# Mutating a minibinder against a Patescibacteria transglutaminase domain

The target is a transglutaminase domain-containing protein from the Patescibacteria group.

Target sequence: MKKNIEQLEKNQPKSQTEINQTVLDFLGNLTITIPQDLTVLKDKILNALESRPYNDKTKEHADSIQWKRTASKIIFDGYIYEGKACSDLAIVFLTLCKAAGVDGRLVKLKSIDGKKTHSIAEVNLNSIWYRIDPSARNSVPCEGALTNESIWGKKFKVWKKGRDVWDLNLSNINDEDKIRKHN

Starting binder sequence: VRKKINYFWEMLQLMEIDDDVTPKEVKKVLKEVKKFKKENPGFSEELDKVIKAFEALLKKVEKN

The two are predicted to dock like this:
């Protein structure tokens, strides 16, 4: 048991959405059967994680961990950095959905002017796709997978969809240039 | 009705992450929500929540 744990620690997880006891404990007895349950889960995540300020004092650490944590690590650490956590929160949200038996994916967006990126979640609940922004307190699940023809398309284009940011070949802050260079 | 309410919530989400949103743009949507509430009194409780959220956004945008 201990030797296997050490081997797992040496071998990085293949996905940020790996389910372990930390994820299961956080989920508890919450079930996801109707779209409103997605809002309940989002609010649980936002209520549980400390939102640390992103400023000159925290920038070095915040940047050093960008896109590096698994969902379970984020839950265990218990914090995210304000304004820099849309992917972290989407990944935690999607991992908890997966633990509840609900399939989902991360949607990475690039603003039309190229200056900003954003991440939201899409969840397939009872064979219907719903989009939701787990970083936004006021987000509700909206029916439909996100496309460039949605109201988002006035400000953002879909860059890529995948399991998590590692699936999109994003692993650290320096990879933001990959999004900006993509046409 | 449900579709339009969801549209307002999604518009709020977009405006909250848009660095370039202006008070005028927020006021325009807020006016639309208030009109929609008047037309749909059966949804007043949720539409009041939408209105409060857009009012909070407006205050934030005007402060910046």
């Amino acid at each position: 048991m201990k030797k296997n744990i050490e081997q797992l620690e040496k071998n990085q997880p293949k996905s940020q959405t790996e389910i372990n006891q930390t994820v299961l404990d956080f989920l508890g007895n919450l079930t996801i059967t109707i779209p409103q349950d997605l809002t309940v889960l989002k609010d649980k995540i936002l209520n549980a994680l400390e939102s640390r300020p992103y400023n000159d004092k925290t920038k070095e650490h915040a940047d050093s961990i960008q896109w590096k944590r698994t969902a379970s690590k984020i839950i265990f650490d218990g914090y995210i950095y304000e304004g820099k956590a849309c992917s972290d929160l989407a990944i935690v949200f999607l991992t908890l959905c997966k633990a509840a038996g609900v399939d989902g994916r991360l949607v990475k967006l690039k603003s039309i002017d190229g200056k900003k990126t954003h991440s939201i979640a899409e969840v397939n609940l009872n064979s219907i796709w719903y989009r939701i922004d787990p970083s936004a307190r006021n987000s509700v699940p909206c029916e439909g997978a996100l496309t460039n023809e949605s109201i988002w398309g006035k400000k953002f284009k879909v860059w890529k969809k995948g399991r998590d940011v590692w699936d999109l070949n994003l692993s650290n802050i320096n990879d933001e240039d990959k999004i900006r260079k993509h046409n | 009705v449900r579709k339009k309410i969801n549209y307002f919530w999604e518009m709020l989400q977009l405006m909250e992450i848009d660095d370039d949103v202006t008070p005028k743009e927020v006021k325009k949507v807020l006016k639309e929500v208030k009109k929609f509430k008047k037309e749909n009194p059966g949804f007043s409780e949720e539409l009041d929540k939408v209105i409060k959220a857009f009012e909070a956004l407006l205050k934030k945008v005007e402060k910046n």

All structures and binding effects here are computed estimates, which only experiments could confirm.

## Trial 1: E10R/I17D

E10R/I17D is expected to weaken the complex greatly compared with the reference, meaning the best design so far, here the starting binder.

In the first helix, binder E10 forms a salt bridge with target R131 and hydrogen bonds to target W152, while I17 packs against the target's H118, W152 and F156. The variant has no reliable pose. Arginine may repel R131, and aspartate probably suits the aromatic patch poorly, but the two effects cannot be separated.

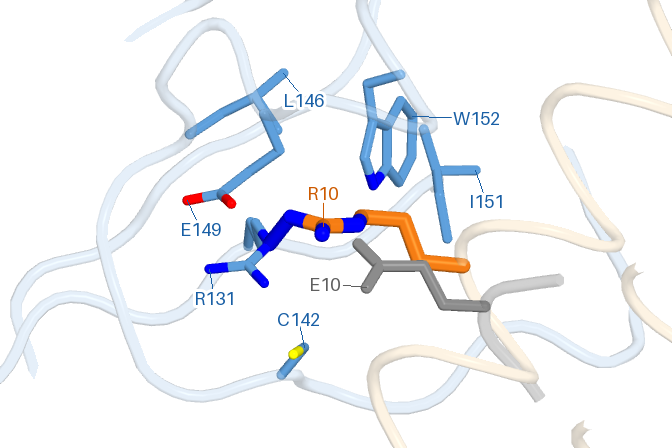
E10R near target R131, I151 and W152, with the old side chain gray, the new one orange and target residues blue. Dashes in these pictures mark polar contacts in a single prediction; the discussion ignores those that don't recur across predictions.

## Trial 2: D19I

It would seem that D19I leaves predicted affinity about where it was.

Binder D19, in the loop after the first helix, forms a salt bridge with target K116, whereas isoleucine only grazes that lysine. This charge pair appears dispensable, and the reference stays.

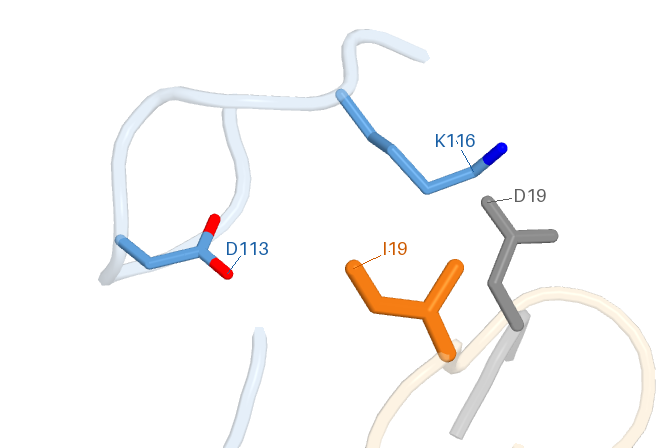
D19I beside target D113 and K116.

## Trial 3: I17P

With I17P, the binder is predicted to hold the target more loosely.

Proline keeps none of isoleucine's steady packing against target H118, W152 and F156, and binder D19 loses its salt bridge too. Proline has little reach and no backbone NH, so it may both vacate the aromatic patch and disturb the end of the helix.

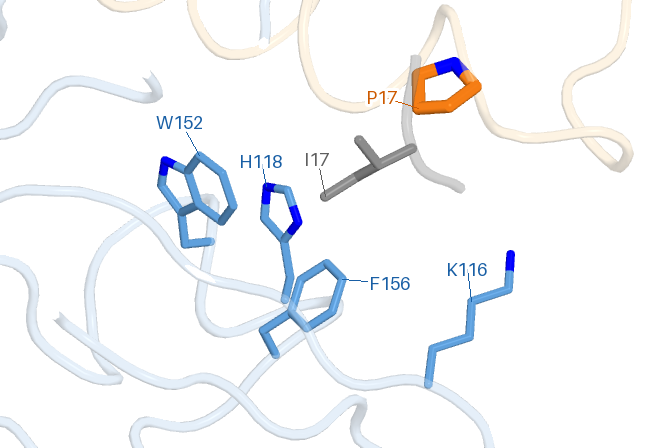
I17P with target K116, H118, W152 and F156.

## Trial 4: N6I/W9S/A53R

N6I/W9S/A53R should make for a much weaker complex, according to the prediction.

Binder W9 lies against target N138 and V140, while N6 and the third helix's A53 only brush the same target loop. Shrinking tryptophan to serine plausibly removes useful surface, though with three mutations and no dependable pose, the cause stays open.

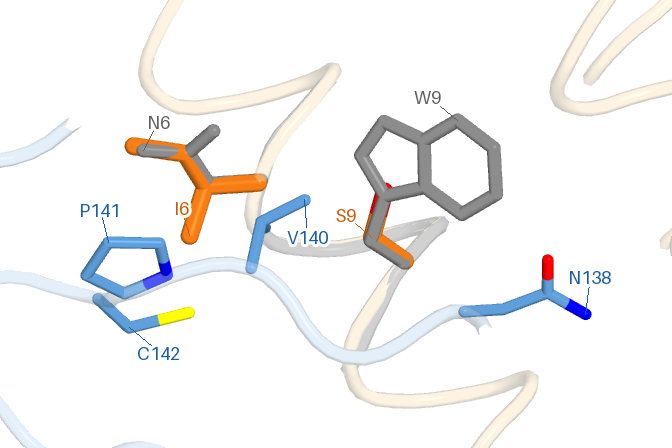
N6I and W9S laid onto the earlier design's pose, near target N138, V140, P141 and C142.

## Trial 5: M11F/L12H/D18E

M11F/L12H/D18E seems to leave computed affinity essentially unchanged.

Binder F11 packs against target I151, which methionine hardly reached, but H12 largely gives up leucine's contact with target N138. In the binder's loop, E18 still touches target K155 without aspartate's salt bridge. Small gains and losses may cancel, and none of these mutations is kept.

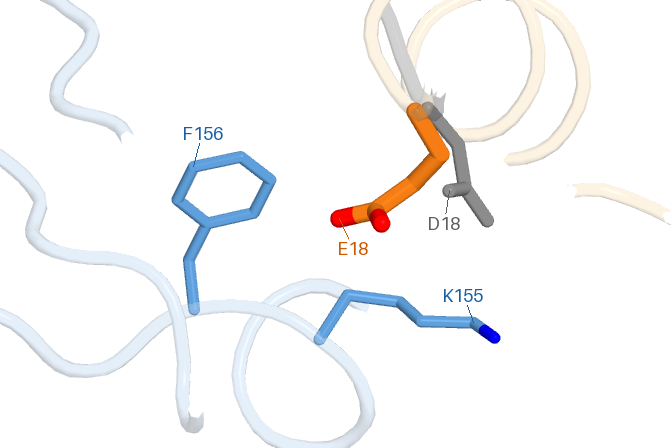
D18E next to target K155 and F156.

## Trial 6: N6P/E10R

A binder carrying N6P/E10R is predicted to bind far more loosely.

No trustworthy pose emerges. Both trials containing E10R have now gone this way, consistent with a positive charge being unwelcome beside target R131. Proline at binder position 6 could also disrupt the first helix, so arginine may not act alone.

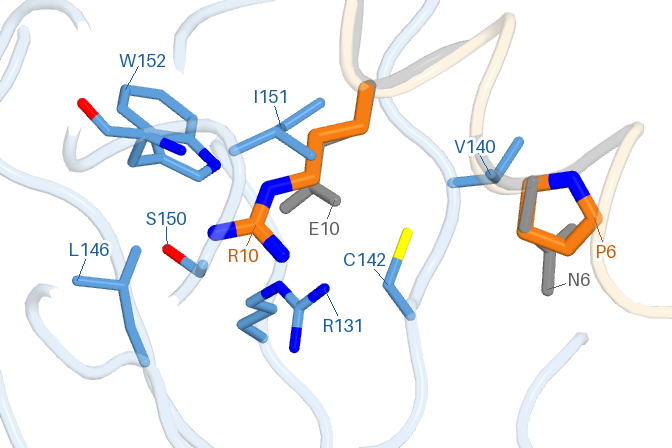
E10R and N6P laid onto the earlier design's pose, near target R131, V140, C142 and W152.

## Trial 7: W9Y/D20R

W9Y/D20R is expected to leave the complex about as stable as before.

Binder Y9 covers target N138 and V140 as tryptophan does, suggesting that a smaller ring suffices. In the binder's loop, D20R turns a like-charge encounter with target D113 into a salt bridge. That looks attractive but brings no net gain, perhaps because exposed charges are well screened by water. The reference stands.

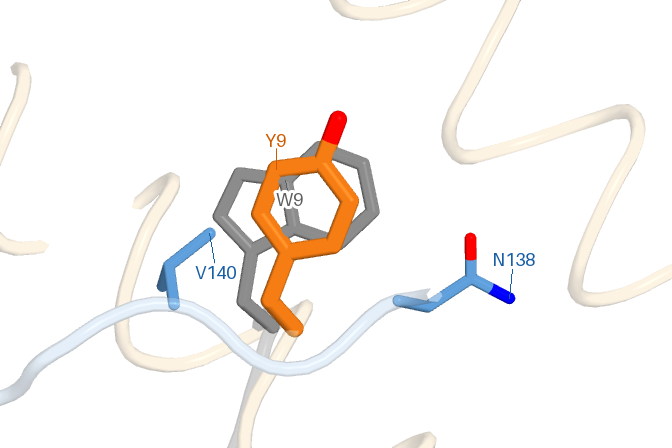
W9Y against target N138 and V140.

## Trial 8: E10D/L14K/D18N

E10D/L14K/D18N appears to leave predicted affinity far lower.

The variant cannot be placed with confidence. Binder D10 keeps its charge but may be too short to reach both target R131 and W152. L14K puts a charge where leucine nestles among target I151, W152 and F156, and D18N removes the charge paired with target K155. Any of these could contribute.

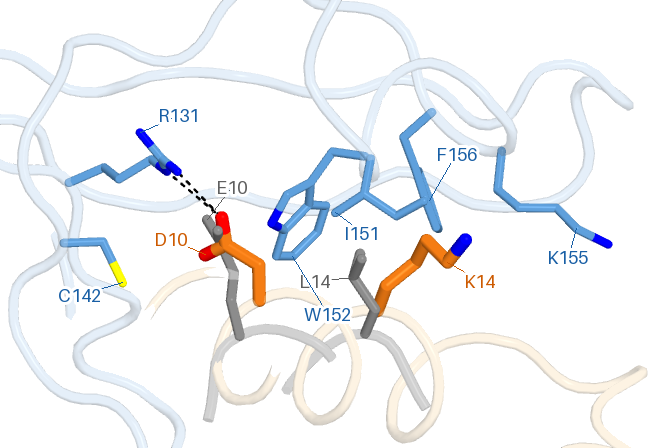
E10D and L14K among target R131, I151, W152 and F156.

## Trial 9: L12Y/L14I/I17R

With L12Y/L14I/I17R, modelled binding is about as tight as the reference's.

Binder R17 retains packing against target H118 and F156, hydrogen bonds to H118 and S135, and forms a salt bridge with D133. A long polar side chain evidently can find partners here. Binder I14 stays on target I151 and W152 but trades F156 for K155, while Y12 scarcely reaches N138. The set is not carried forward.

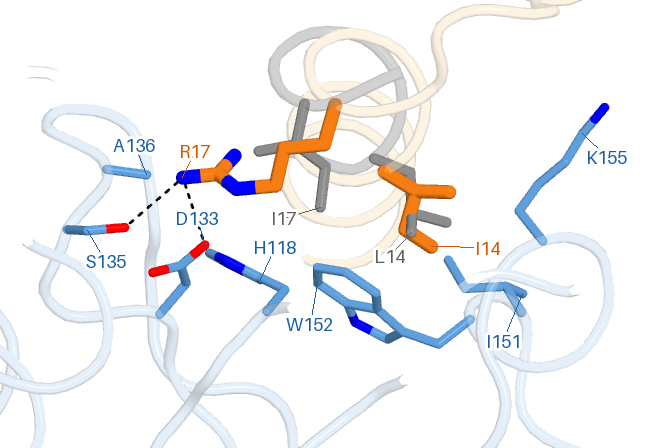
I17R and L14I with target H118, D133, S135, I151 and W152.

## Trial 10: I17M/D18Q/A53L

I17M/D18Q/A53L is expected to strengthen the complex, and becomes the reference.

Binder M17 preserves the packing against target H118, W152 and F156, and its backbone gains a hydrogen bond to K116. Binder Q18 replaces the salt bridge to target K155 with a hydrogen bond, while L53 still only skims N138. Elsewhere, binder L12 loses its packing on target N138, and Q13 its hydrogen bond to S139. Flexible methionine may fit the aromatic patch better, but no mutation can be credited individually.

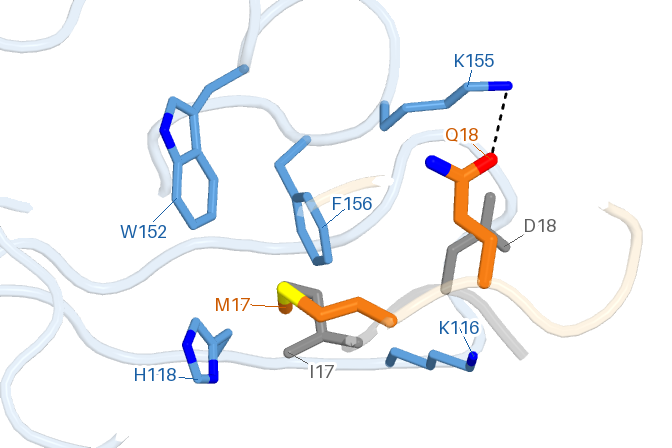
I17M and D18Q with target K116, H118, W152, K155 and F156.

## Trial 11: N6V/L14F/L53Q

It would seem that N6V/L14F/L53Q lowers predicted affinity.

Binder V6 adds contact with target C142, and Q53 hydrogen bonds to N138. However, F14 reaches target L146 instead of F156, binder Y7 and E10 come off I151, and E10 loses its hydrogen bond to W152. The bulkier ring may be nudging the helix out of position.

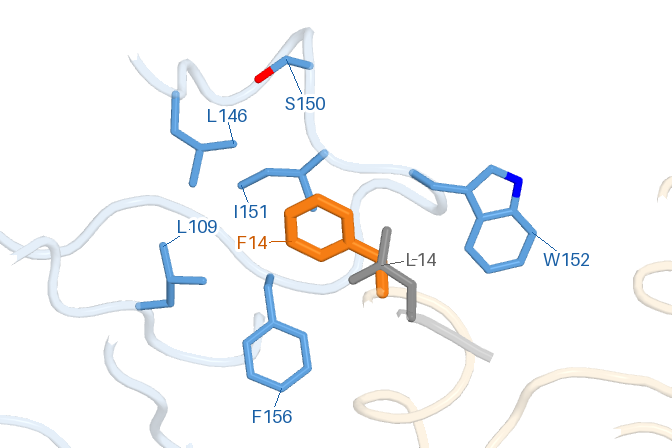
L14F among target L146, I151, W152 and F156.

## Trial 12: Q13V

Q13V is predicted to make the binder grip more tightly, and is carried forward.

Midway along the first helix, glutamine hydrogen bonds to target D133 and leans on W152. Valine instead packs against target A136, N138 and S139. Binder L12 also regains N138, and D20 forms a salt bridge with target K155. A compact nonpolar group seems to seat against this loop well enough to outweigh a lost hydrogen bond.

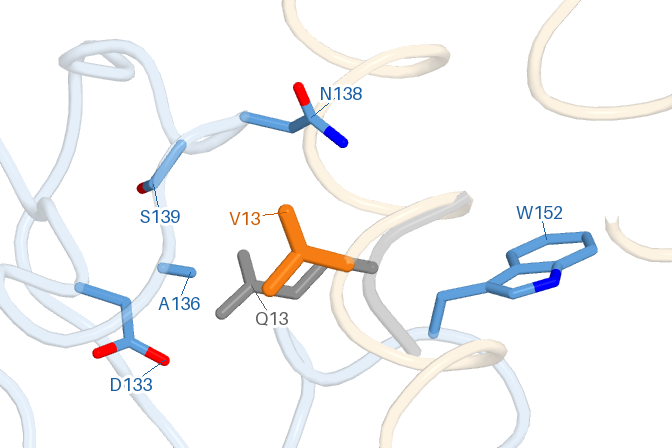
Q13V with target D133, A136, N138, S139 and W152.

## Trial 13: V13M

V13M is expected to weaken the complex sharply.

Methionine keeps target A136 and S139, leaves N138 and extends to D133 and W152, while binder D20 loses its salt bridge. Being nonpolar is apparently not enough: the longer chain may be too large for the space and crowd the charged D133.

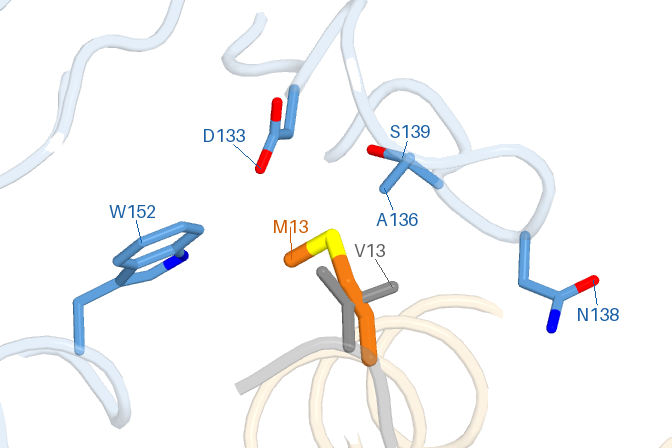
V13M with target D133, A136, N138, S139 and W152.

## Trial 14: V13A

V13A looks to leave computed affinity much lower.

Alanine touches only target S139. Binder M17's backbone hydrogen bond and D20's salt bridge also disappear. Alanine probably underfills the site, and since glutamine and methionine also trail valine, the preferred size seems narrow.

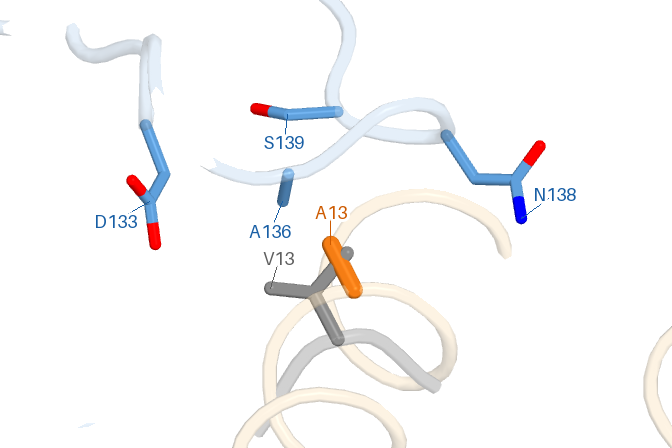
V13A near target D133, A136, N138 and S139.

## Trial 15: M11E/Q18D

With M11E/Q18D, predicted binding is tighter, making this the new reference.

Binder M11 has no lasting target contact, whereas E11 packs against target I151 and forms a salt bridge with K154. Q18D restores the original aspartate and its salt bridge to target K155. Acids plausibly complement these neighboring lysines, though their separate contributions are unknown. The gain comes despite the loss of binder K3's salt bridge to target E143 and M17's backbone hydrogen bond.

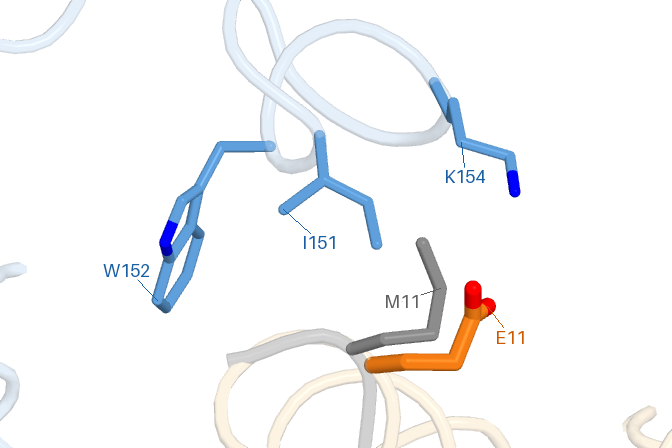
M11E beside target I151, W152 and K154.

## Trial 16: N6D/E10S/V13I

N6D/E10S/V13I is expected to weaken the complex considerably.

Binder S10 hydrogen bonds to target R131 but loses glutamate's salt bridge and its contacts with C142, I151 and W152. Binder I13 gives up target N138 and W152 and meets D133. The pose shifts, pulling binder W9 and L12 off target N138. D6 gains a hydrogen bond to the backbone of target E143, but this apparently cannot offset the changes at the center.

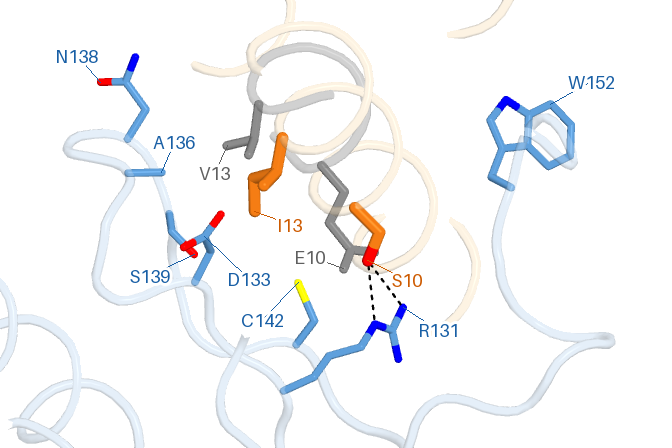
V13I and E10S with target R131, D133, A136, S139 and W152.

## Trial 17: N6R/E11K/L14A

It would seem that N6R/E11K/L14A leaves predicted affinity far below the reference's.

Binder A14 loses leucine's hold on target I151, W152 and F156, and R6 comes away from C142. Binder K11 still touches target I151, but its reversed charge ends the salt bridge with K154. Lost hydrophobic packing and lost charge pairing are both plausible causes.

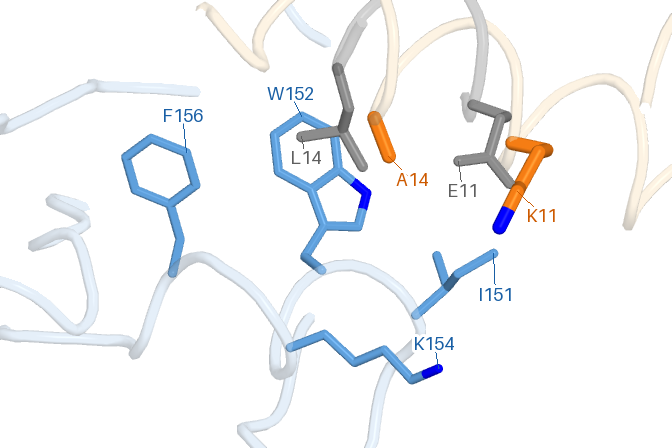
L14A and E11K with target I151, W152, K154 and F156.

## Trial 18: N6A/Y7E/W9H

With N6A/Y7E/W9H, the binder is predicted to bind more tightly, and all three mutations are kept.

Binder H9 stays against target V140 and adds a hydrogen bond to the backbone of N138. Binder A6 and E7 preserve their predecessors' contacts with target C142 and I151, and E10 gains packing against W152. Histidine's small polar ring may suit the target loop, and alanine may steady the helix, but neither is tested alone.

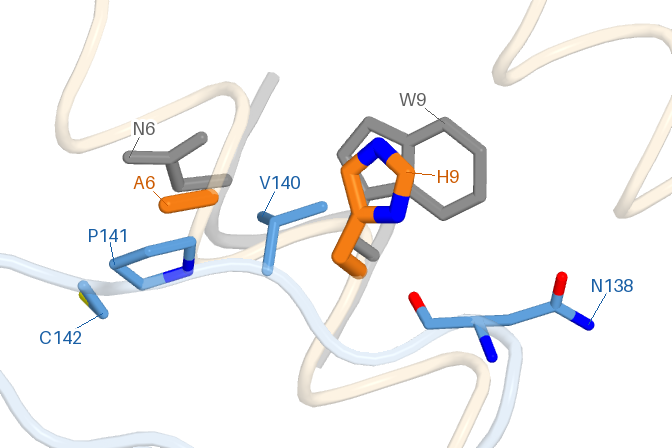
N6A and W9H along target N138, V140, P141 and C142.

## The best design

The trial 18 design is the best overall, with a confidently modelled interface and much stronger predicted binding than the start. It carries N6A/Y7E/W9H/M11E/Q13V/I17M/A53L.

Final binder sequence: VRKKIAEFHEELVLMEMDDDVTPKEVKKVLKEVKKFKKENPGFSEELDKVIKLFEALLKKVEKN

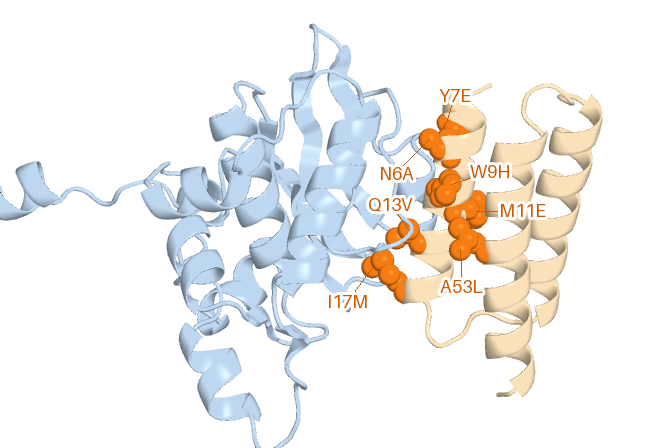
The final complex, with the target pale blue, the binder pale orange and side chains that differ from the start as orange spheres.

## What this target wants

The predictions favor an interface carried by the binder's first helix, with positions 10, 13, 14 and 17 gathered around target W152. Position 13 gives the clearest lesson because it was varied alone: valine beats glutamine and far outperforms methionine and alanine. At position 10, they favor glutamate, which reaches both target R131 and W152. Every replacement fared much worse, though always alongside other mutations.

Against the target's I151, W152, F156 and H118, the favored residues are leucine at binder position 14 and methionine at 17. Isoleucine at 14 and arginine at 17 appear tolerable together. Around the edges, the models favor acids at 11 and 18 facing target K154 and K155, and a ring such as histidine at 9 against V140. Charge pairs at binder positions 19 and 20 seem to matter little.

The predictions argue against proline at 17, a shortened or positive side chain at 10, and anything much larger or smaller than valine at 13. More tentatively, since these came in combinations, they disfavor serine at 9, lysine at 11, and alanine, lysine or phenylalanine at 14.